# Fitting a nanobody to a FinO-like protein

This site on a bacterial fertility inhibition FinO-like protein posed a mixed chemical problem. Its strands exposed hydrophobic side chains among polar ones, with lysines and acidic residues around them. A binder had to cover the greasy patches without depriving their polar neighbours of partners.

Target sequence: MPVVGKMEVIIKISEFPEDVKTITNNWKEFVVEADGKQITITAKPKMFNKIEQAKQQFPQWVAAINGKIGDMDEKGFSLVDASIQVFEKKPKPEAATQLAS

Starting nanobody: QVQLQESGGGLVQAGGSLRLSCAASGSISSMDFMGWYRQAPGKQREFVAISAGDFTYDAGSVKGRFTISRDNAKNTVYLQMNSLEPEDTAVYYCNVNTSDDEYWGQGTQVTVSA

Folding the sequences together gives this model.
């Protein structure tokens, strides 16, 4: 009898996903590769819009993605009804030239 | 619906510390995102820190100085701010993000004097 545990999964991406599909109720579905696994993510339009807004507004950004773990197979698993939080990655200042004239 | 109430802001001298709190009312999972953003006068709102479960992530500008923590029994997130600098002066906003929607607090002012 296996012991009871809790699984916490956060997927981080910094690139806009390829091949985004619109599915039932205008939800969005896309696939992320993480640690050699394919993670199929579904999210409500309002959540996915956060990534669209980030792409339009920020030169660099990160999206943190969590969801209910769904179907699993040898390729990976799904995160259903994702919660998505996006934050801007500000460009680092260029290394300062300490002797600039 | 989720409502957020920040507290703990104020005036502090450079090098000092403050601890912000944000209590959430409503249904929130421990895996929902709770975090902090800030906005200085004349600047865009910027990310500070975020938490979901044991996951945390801090902006580079505050890394090592600010620590986010969370009490899931109280639906409360904290921001411990150490080694404060005048450039940390801003209104600090609590943020909660569920799969359904995003929620913001009213903000709490933090002022760091030289």
């Amino acid at each position: 009898m296996p012991v009871v545990g809790k699984m916490e999964v956060i997927i981080k991406i910094s690139e806009f996903p390829e091949d985004v599909k619109t599915i039932t109720n205008n939800w969005k579905e896309f696939v992320v590769e993480a640690d050699g696994k394919q993670i199929t993510i579904t999210a409500k339009p309002k959540m996915f819009n956060k990534i669209e807004q980030a792409k339009q507004q920020f030169p660099q950004w990160v999206a943190a993605i969590n969801g209910k773990i769904g179907d699993m197979d040898e390729k990976g698993f799904s995160l259903v009804d994702a919660s998505i939080q996006v934050f801007e990655k500000k460009p680092k200042p260029e290394a300062a030239t300490q002797l600039a004239s | 619906q989720v409502q957020l109430q920040e507290s703990g802001g104020g005036l502090v001298q450079a090098g000092g510390s403050l601890r912000l709190s944000c209590a959430a009312s409503g249904s929130i999972s421990s895996m929902d995102f709770m975090g902090w953003y800030r906005q200085a006068p004349g600047k865009q709102r910027e990310f500070v820190a975020i938490s979901a479960g044991d996951f945390t992530y801090d902006a580079g500008s505050v890394k090592g100085r600010f620590t986010i923590s969370r009490d899931n029994a109280k639906n409360t997130v904290y921001l411990q701010m150490n080694s404060l600098e005048p450039e940390d002066t801003a209104v600090y906003y609590c943020n909660v993000n569920t799969s359904d929607d995003e929620y913001w607090g009213q903000g709490t002012q933090v002022t760091v004097s030289a």

All structures and outcomes here were predicted by computation, and none came from an assay. Each mutant was compared with the reference, the best design up to that point. Numbering is sequential along each chain and follows no antibody scheme.

## N to G at position 97

For the mutant with N to G at position 97, predicted affinity improved. In CDR3, N97 had touched target M47 and Q85 and hydrogen-bonded to K50, S83 and the I84 backbone. Glycine kept only a backbone bond to S83, so perhaps burying the amide had cost more than its bonds repaid. This mutant became the reference.

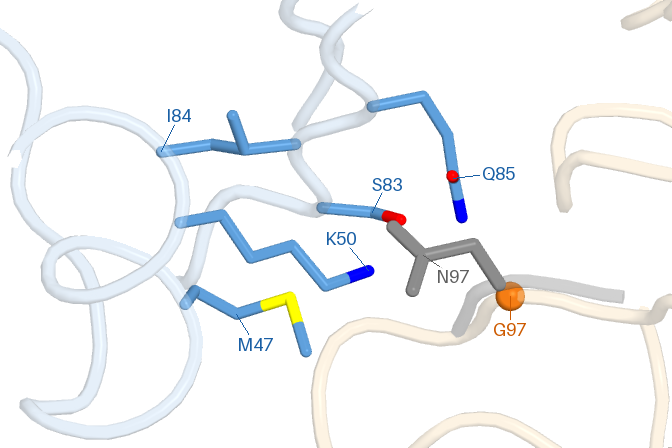
N to G at position 97, with the old side chain gray, the new residue orange, and target M47, K50, S83, I84 and Q85 blue. The close-ups each come from a single predicted structure, whose polar contacts are dashed; the text counts only contacts that most of the models share.

## F to W at position 55

The binder bearing F to W at position 55 was predicted to stick better than the reference. This CDR2 ring stayed against target I10 and A64 but lost K12. The broader indole may have covered that hydrophobic patch more fully, and it was carried forward.

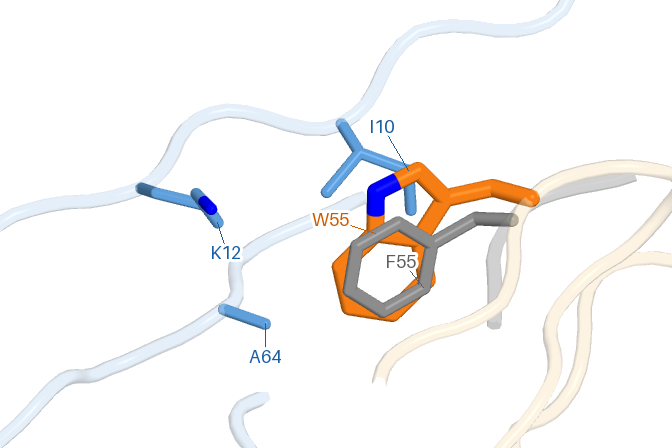
F to W at position 55, beside target I10, K12 and A64.

## I to W at position 50

Following I to W at position 50, the modelled complex was far less stable. In CDR2, isoleucine had rested on target Q85 and F87, and tryptophan reached V86 as well. Despite that extra contact, its bulk probably fitted poorly. I50 stayed.

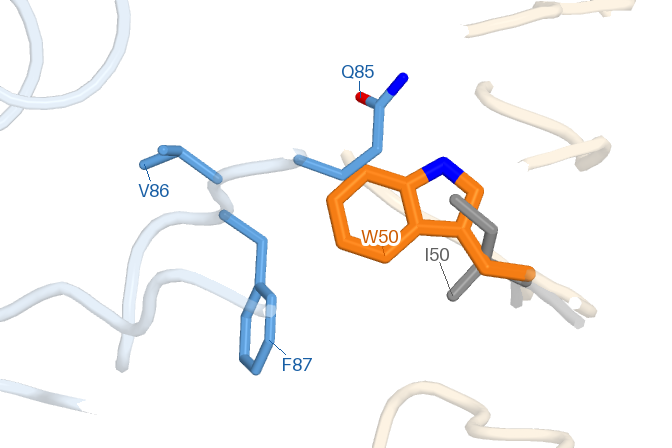
I to W at position 50, beside target Q85, V86 and F87.

## F to Q at position 33, S to L at position 99

With F to Q at position 33 and S to L at position 99, the binder was expected to hold far more loosely. It could not be placed reliably. In CDR1, F33 had spanned target I10, A64, N66 and S83 through Q85, while S99 in CDR3 had hydrogen-bonded to target D81. Either loss could have mattered, and both swaps were dropped.

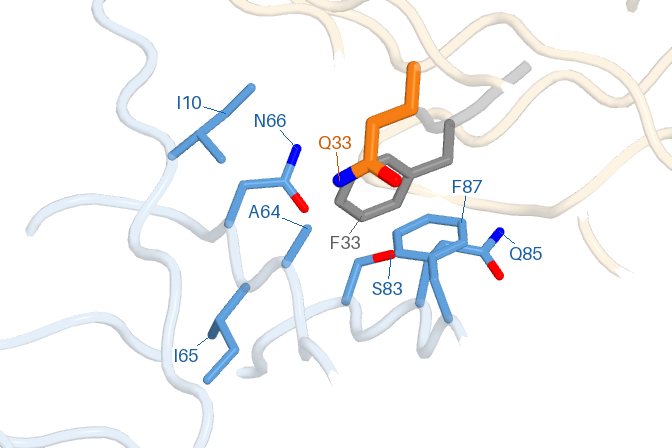
F to Q at position 33, with target residues including I10, A64, N66 and Q85.

## A to I at position 52, W to F at position 55

Pairing A to I at position 52 with W to F at position 55 sent predicted binding sharply downward. Isoleucine pressed on target I10 and N66, which alanine had only grazed, while binder F33 lost both, suggesting competition for space. F55 also lacked tryptophan's contact with target A64, so the cause remained uncertain. The reference stood.

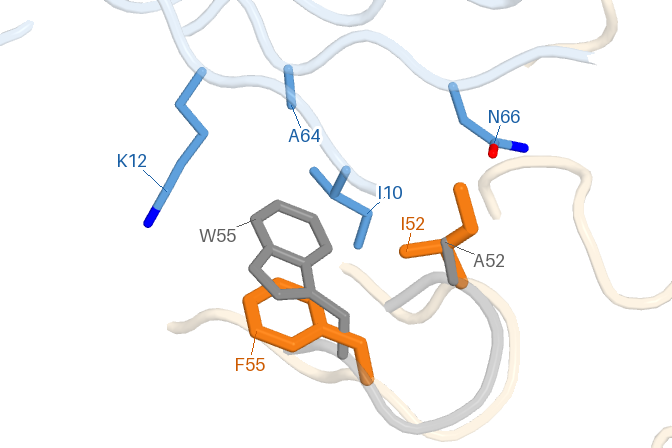
A to I at position 52 and W to F at position 55, beside target I10, K12, A64 and N66.

## M to Y at position 31, G to R at position 97

With M to Y at position 31 and G to R at position 97, computed binding deteriorated greatly. In CDR1, tyrosine kept the backbone bond to target N66 but lost methionine's packing on E8 and N66. Arginine gained hydrogen bonds to target I84 and Q85, yet brought a potentially repulsive charge near K50. Neither was kept.

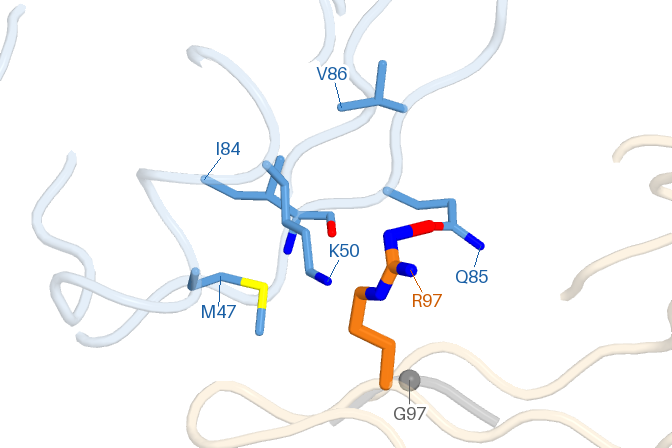
G to R at position 97, beside target M47, K50, I84, Q85 and V86.

## W to F at position 55, D to Q at position 100

For W to F at position 55 with D to Q at position 100, predicted affinity declined. The smaller ring touched target I10, K12 and A64, while in CDR3 a salt bridge to target K44 gave way to hydrogen bonds with K44 and D81. Lost ring area or lost charge could have been responsible, and the pair was discarded.

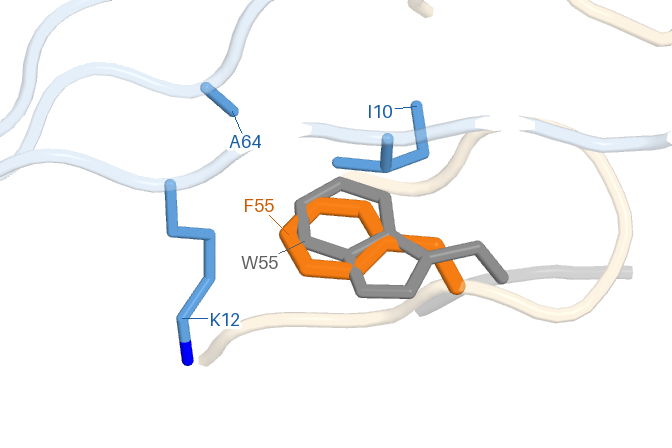
W to F at position 55, beside target I10, K12 and A64.

## M to S at position 31, G to D at position 97

The binder bearing M to S at position 31 and G to D at position 97 was predicted to stick far worse. Serine kept the backbone bond to target N66 but no longer packed against it. Aspartate gained a salt bridge to target K50 and a hydrogen bond to Q85, perhaps at a high cost in shed water. M31 and G97 remained.

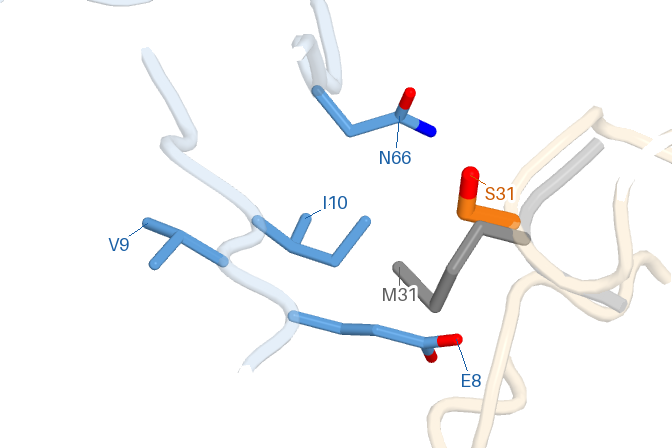
M to S at position 31, beside target E8, V9, I10 and N66.

## W to M at position 55

Following W to M at position 55, the modelled complex was much less stable. Methionine retained target I10 but lost A64, suggesting that a flexible chain could not replace a broad, flat ring. W55 stayed.

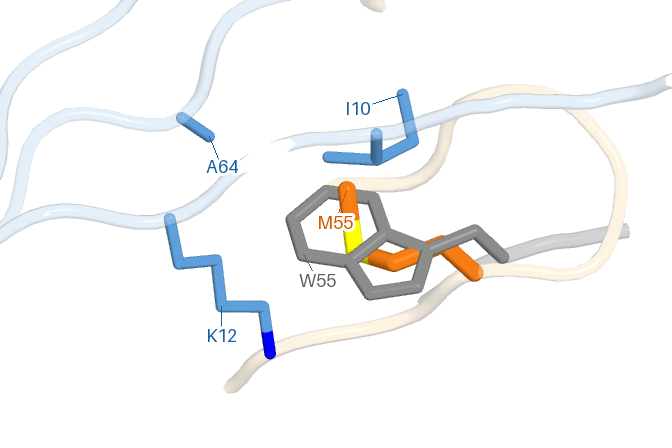
W to M at position 55, beside target I10, K12 and A64.

## N to H at position 95, D to E at position 100

Once N to H at position 95 and D to E at position 100 were made, the binder was expected to hold more tightly. In CDR3, position 95 still only brushed target Q85, and glutamate kept the K44 salt bridge while lying near D81. These contacts explained little, although binder M31 and Y57 gained packing on target I10 and V62, respectively. Both swaps entered the reference.

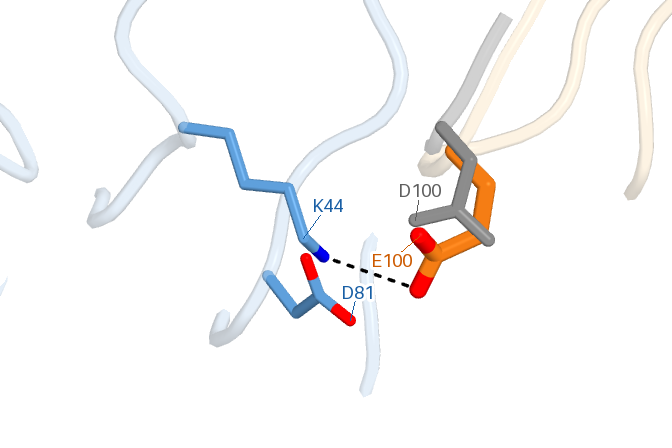
D to E at position 100, beside target K44 and D81.

## D to N at position 32, I to T at position 50

Combining D to N at position 32 with I to T at position 50 moved predicted binding in no clear direction. Position 32 lost a faint contact with target N66, and threonine kept F87 but released Q85. The losses seemed tolerable together, but the reference was retained.

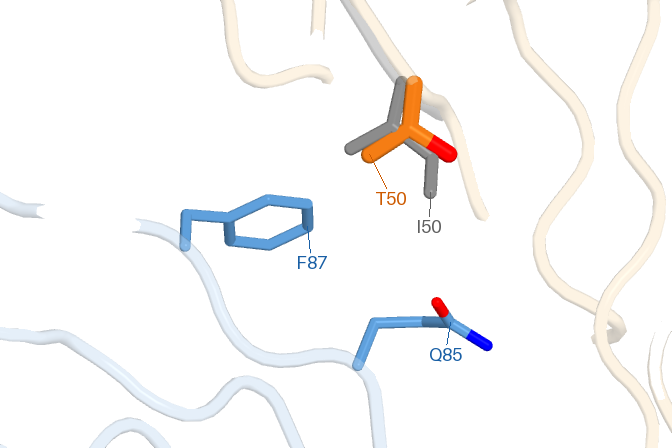
I to T at position 50, beside target Q85 and F87.

## E to D at position 100

With E to D at position 100, computed binding persisted essentially unchanged. Both acids paired with target K44 and lay near D81, so length seemed unimportant. This hinted that H95 had supplied the earlier gain. E100 stayed.

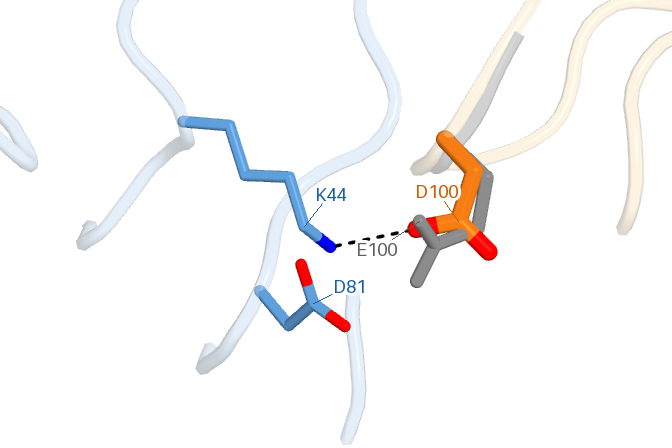
E to D at position 100, beside target K44 and D81.

## F to A at position 33, D to A at position 101

For F to A at position 33 with D to A at position 101, predicted affinity fell steeply. No dependable binding arrangement emerged. The swaps removed both the ring lying across the target's strands and a CDR3 salt bridge to target K46, and were dropped.

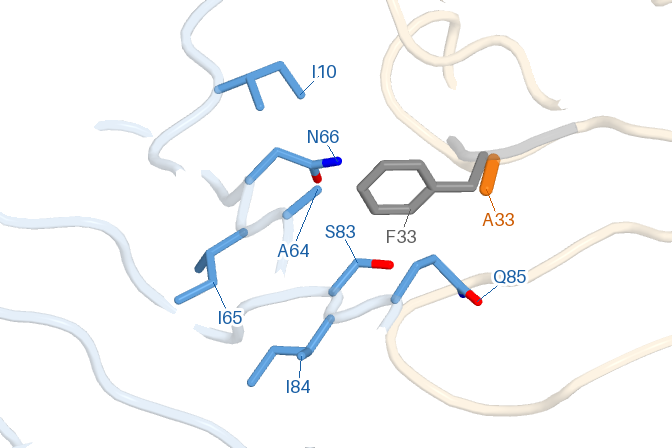
F to A at position 33, with target residues including I10, A64, N66 and Q85.

## F to A at position 33 alone

The binder bearing only F to A at position 33 was predicted to stick far worse than the reference. Alanine kept target Q85 but lost I10, A64, N66 and S83, and binder T98 lost its backbone bond to target S83. Removing the ring was thus damaging even with D101 present, and F33 stayed.

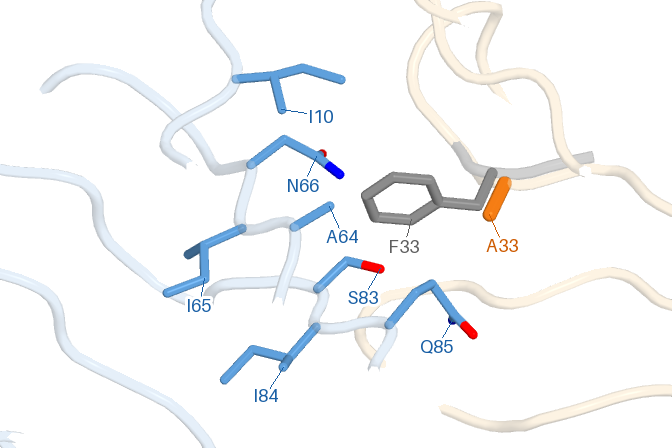
The single swap F to A at position 33, beside target I10, A64, N66, S83 and Q85.

## M to I at position 31

Following M to I at position 31, the modelled complex was far less stable, and its geometry was uncertain. Methionine had lain against target E8 and I10 with a backbone bond to N66. Isoleucine, shorter and branched near the backbone, may have been unable to do the same. M31 was retained.

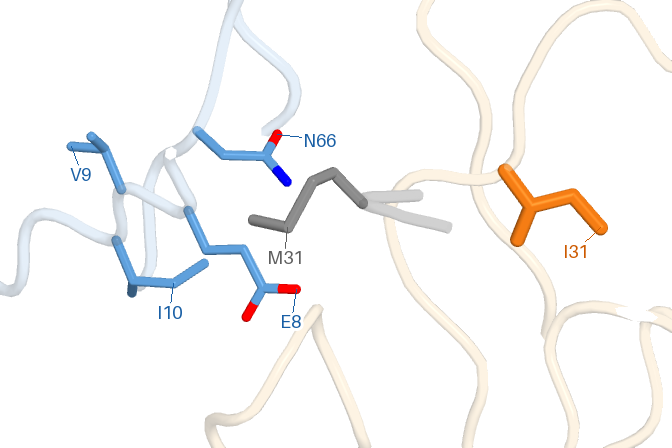
M to I at position 31, laid onto the earlier design's pose, beside target E8, V9, I10 and N66.

## I to R at position 50

With I to R at position 50, the binder was expected to hold much more loosely. Arginine kept target Q85 but lost F87, and binder Y57 left target V62. A long, charged side chain probably disturbed this hydrophobic cluster, and the swap was discarded.

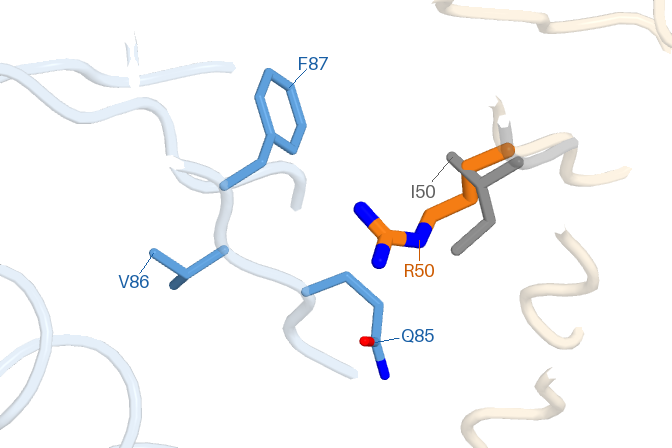
I to R at position 50, beside target Q85, V86 and F87.

## D to E at position 54, E to D at position 102

Together, D to E at position 54 and E to D at position 102 sent predicted binding upward. In CDR2, E54 kept the backbone bond to target E8 without holding its charge so close, plausibly easing repulsion. In CDR3, D102 stopped packing on target K50 but preserved that salt bridge and a hydrogen bond to Q85. Neither swap was tested alone, and both were kept.

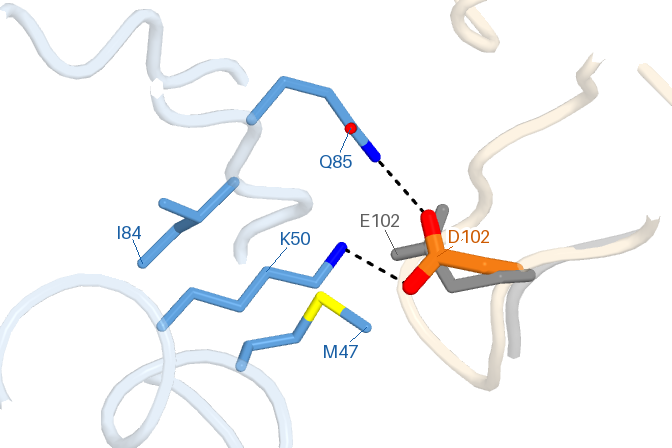
E to D at position 102, beside target M47, K50, I84 and Q85.

## The resulting design

This last mutant was the best overall, carrying E54, W55, H95, G97, E100 and D102. It had a confidently modelled interface and was predicted to bind far better than the starting nanobody.

Final sequence: QVQLQESGGGLVQAGGSLRLSCAASGSISSMDFMGWYRQAPGKQREFVAISAGEWTYDAGSVKGRFTISRDNAKNTVYLQMNSLEPEDTAVYYCHVGTSEDDYWGQGTQVTVSA

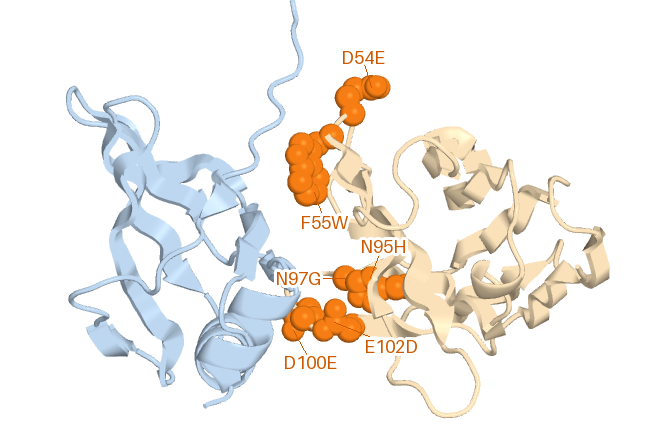
The final complex, with the target pale blue, the binder pale orange and the changed side chains as orange spheres.

The predictions favored a hydrophobic centre: binder F33 across the target's strands, tryptophan at 55 over target I10 and A64, and methionine at 31 beside target E8 and I10. Binder F47, Y57 and a modestly sized residue at 50 surrounded target F87. Acids at binder positions 100, 101 and 102 met target K44, K46 and K50, with either acid serving at 100. Glycine was preferred at 97, and probably histidine at 95.

They disfavored removing the rings at 33 and 55, placing isoleucine at 31, and putting tryptophan or arginine at 50. Added contacts alone were a poor guide to predicted affinity.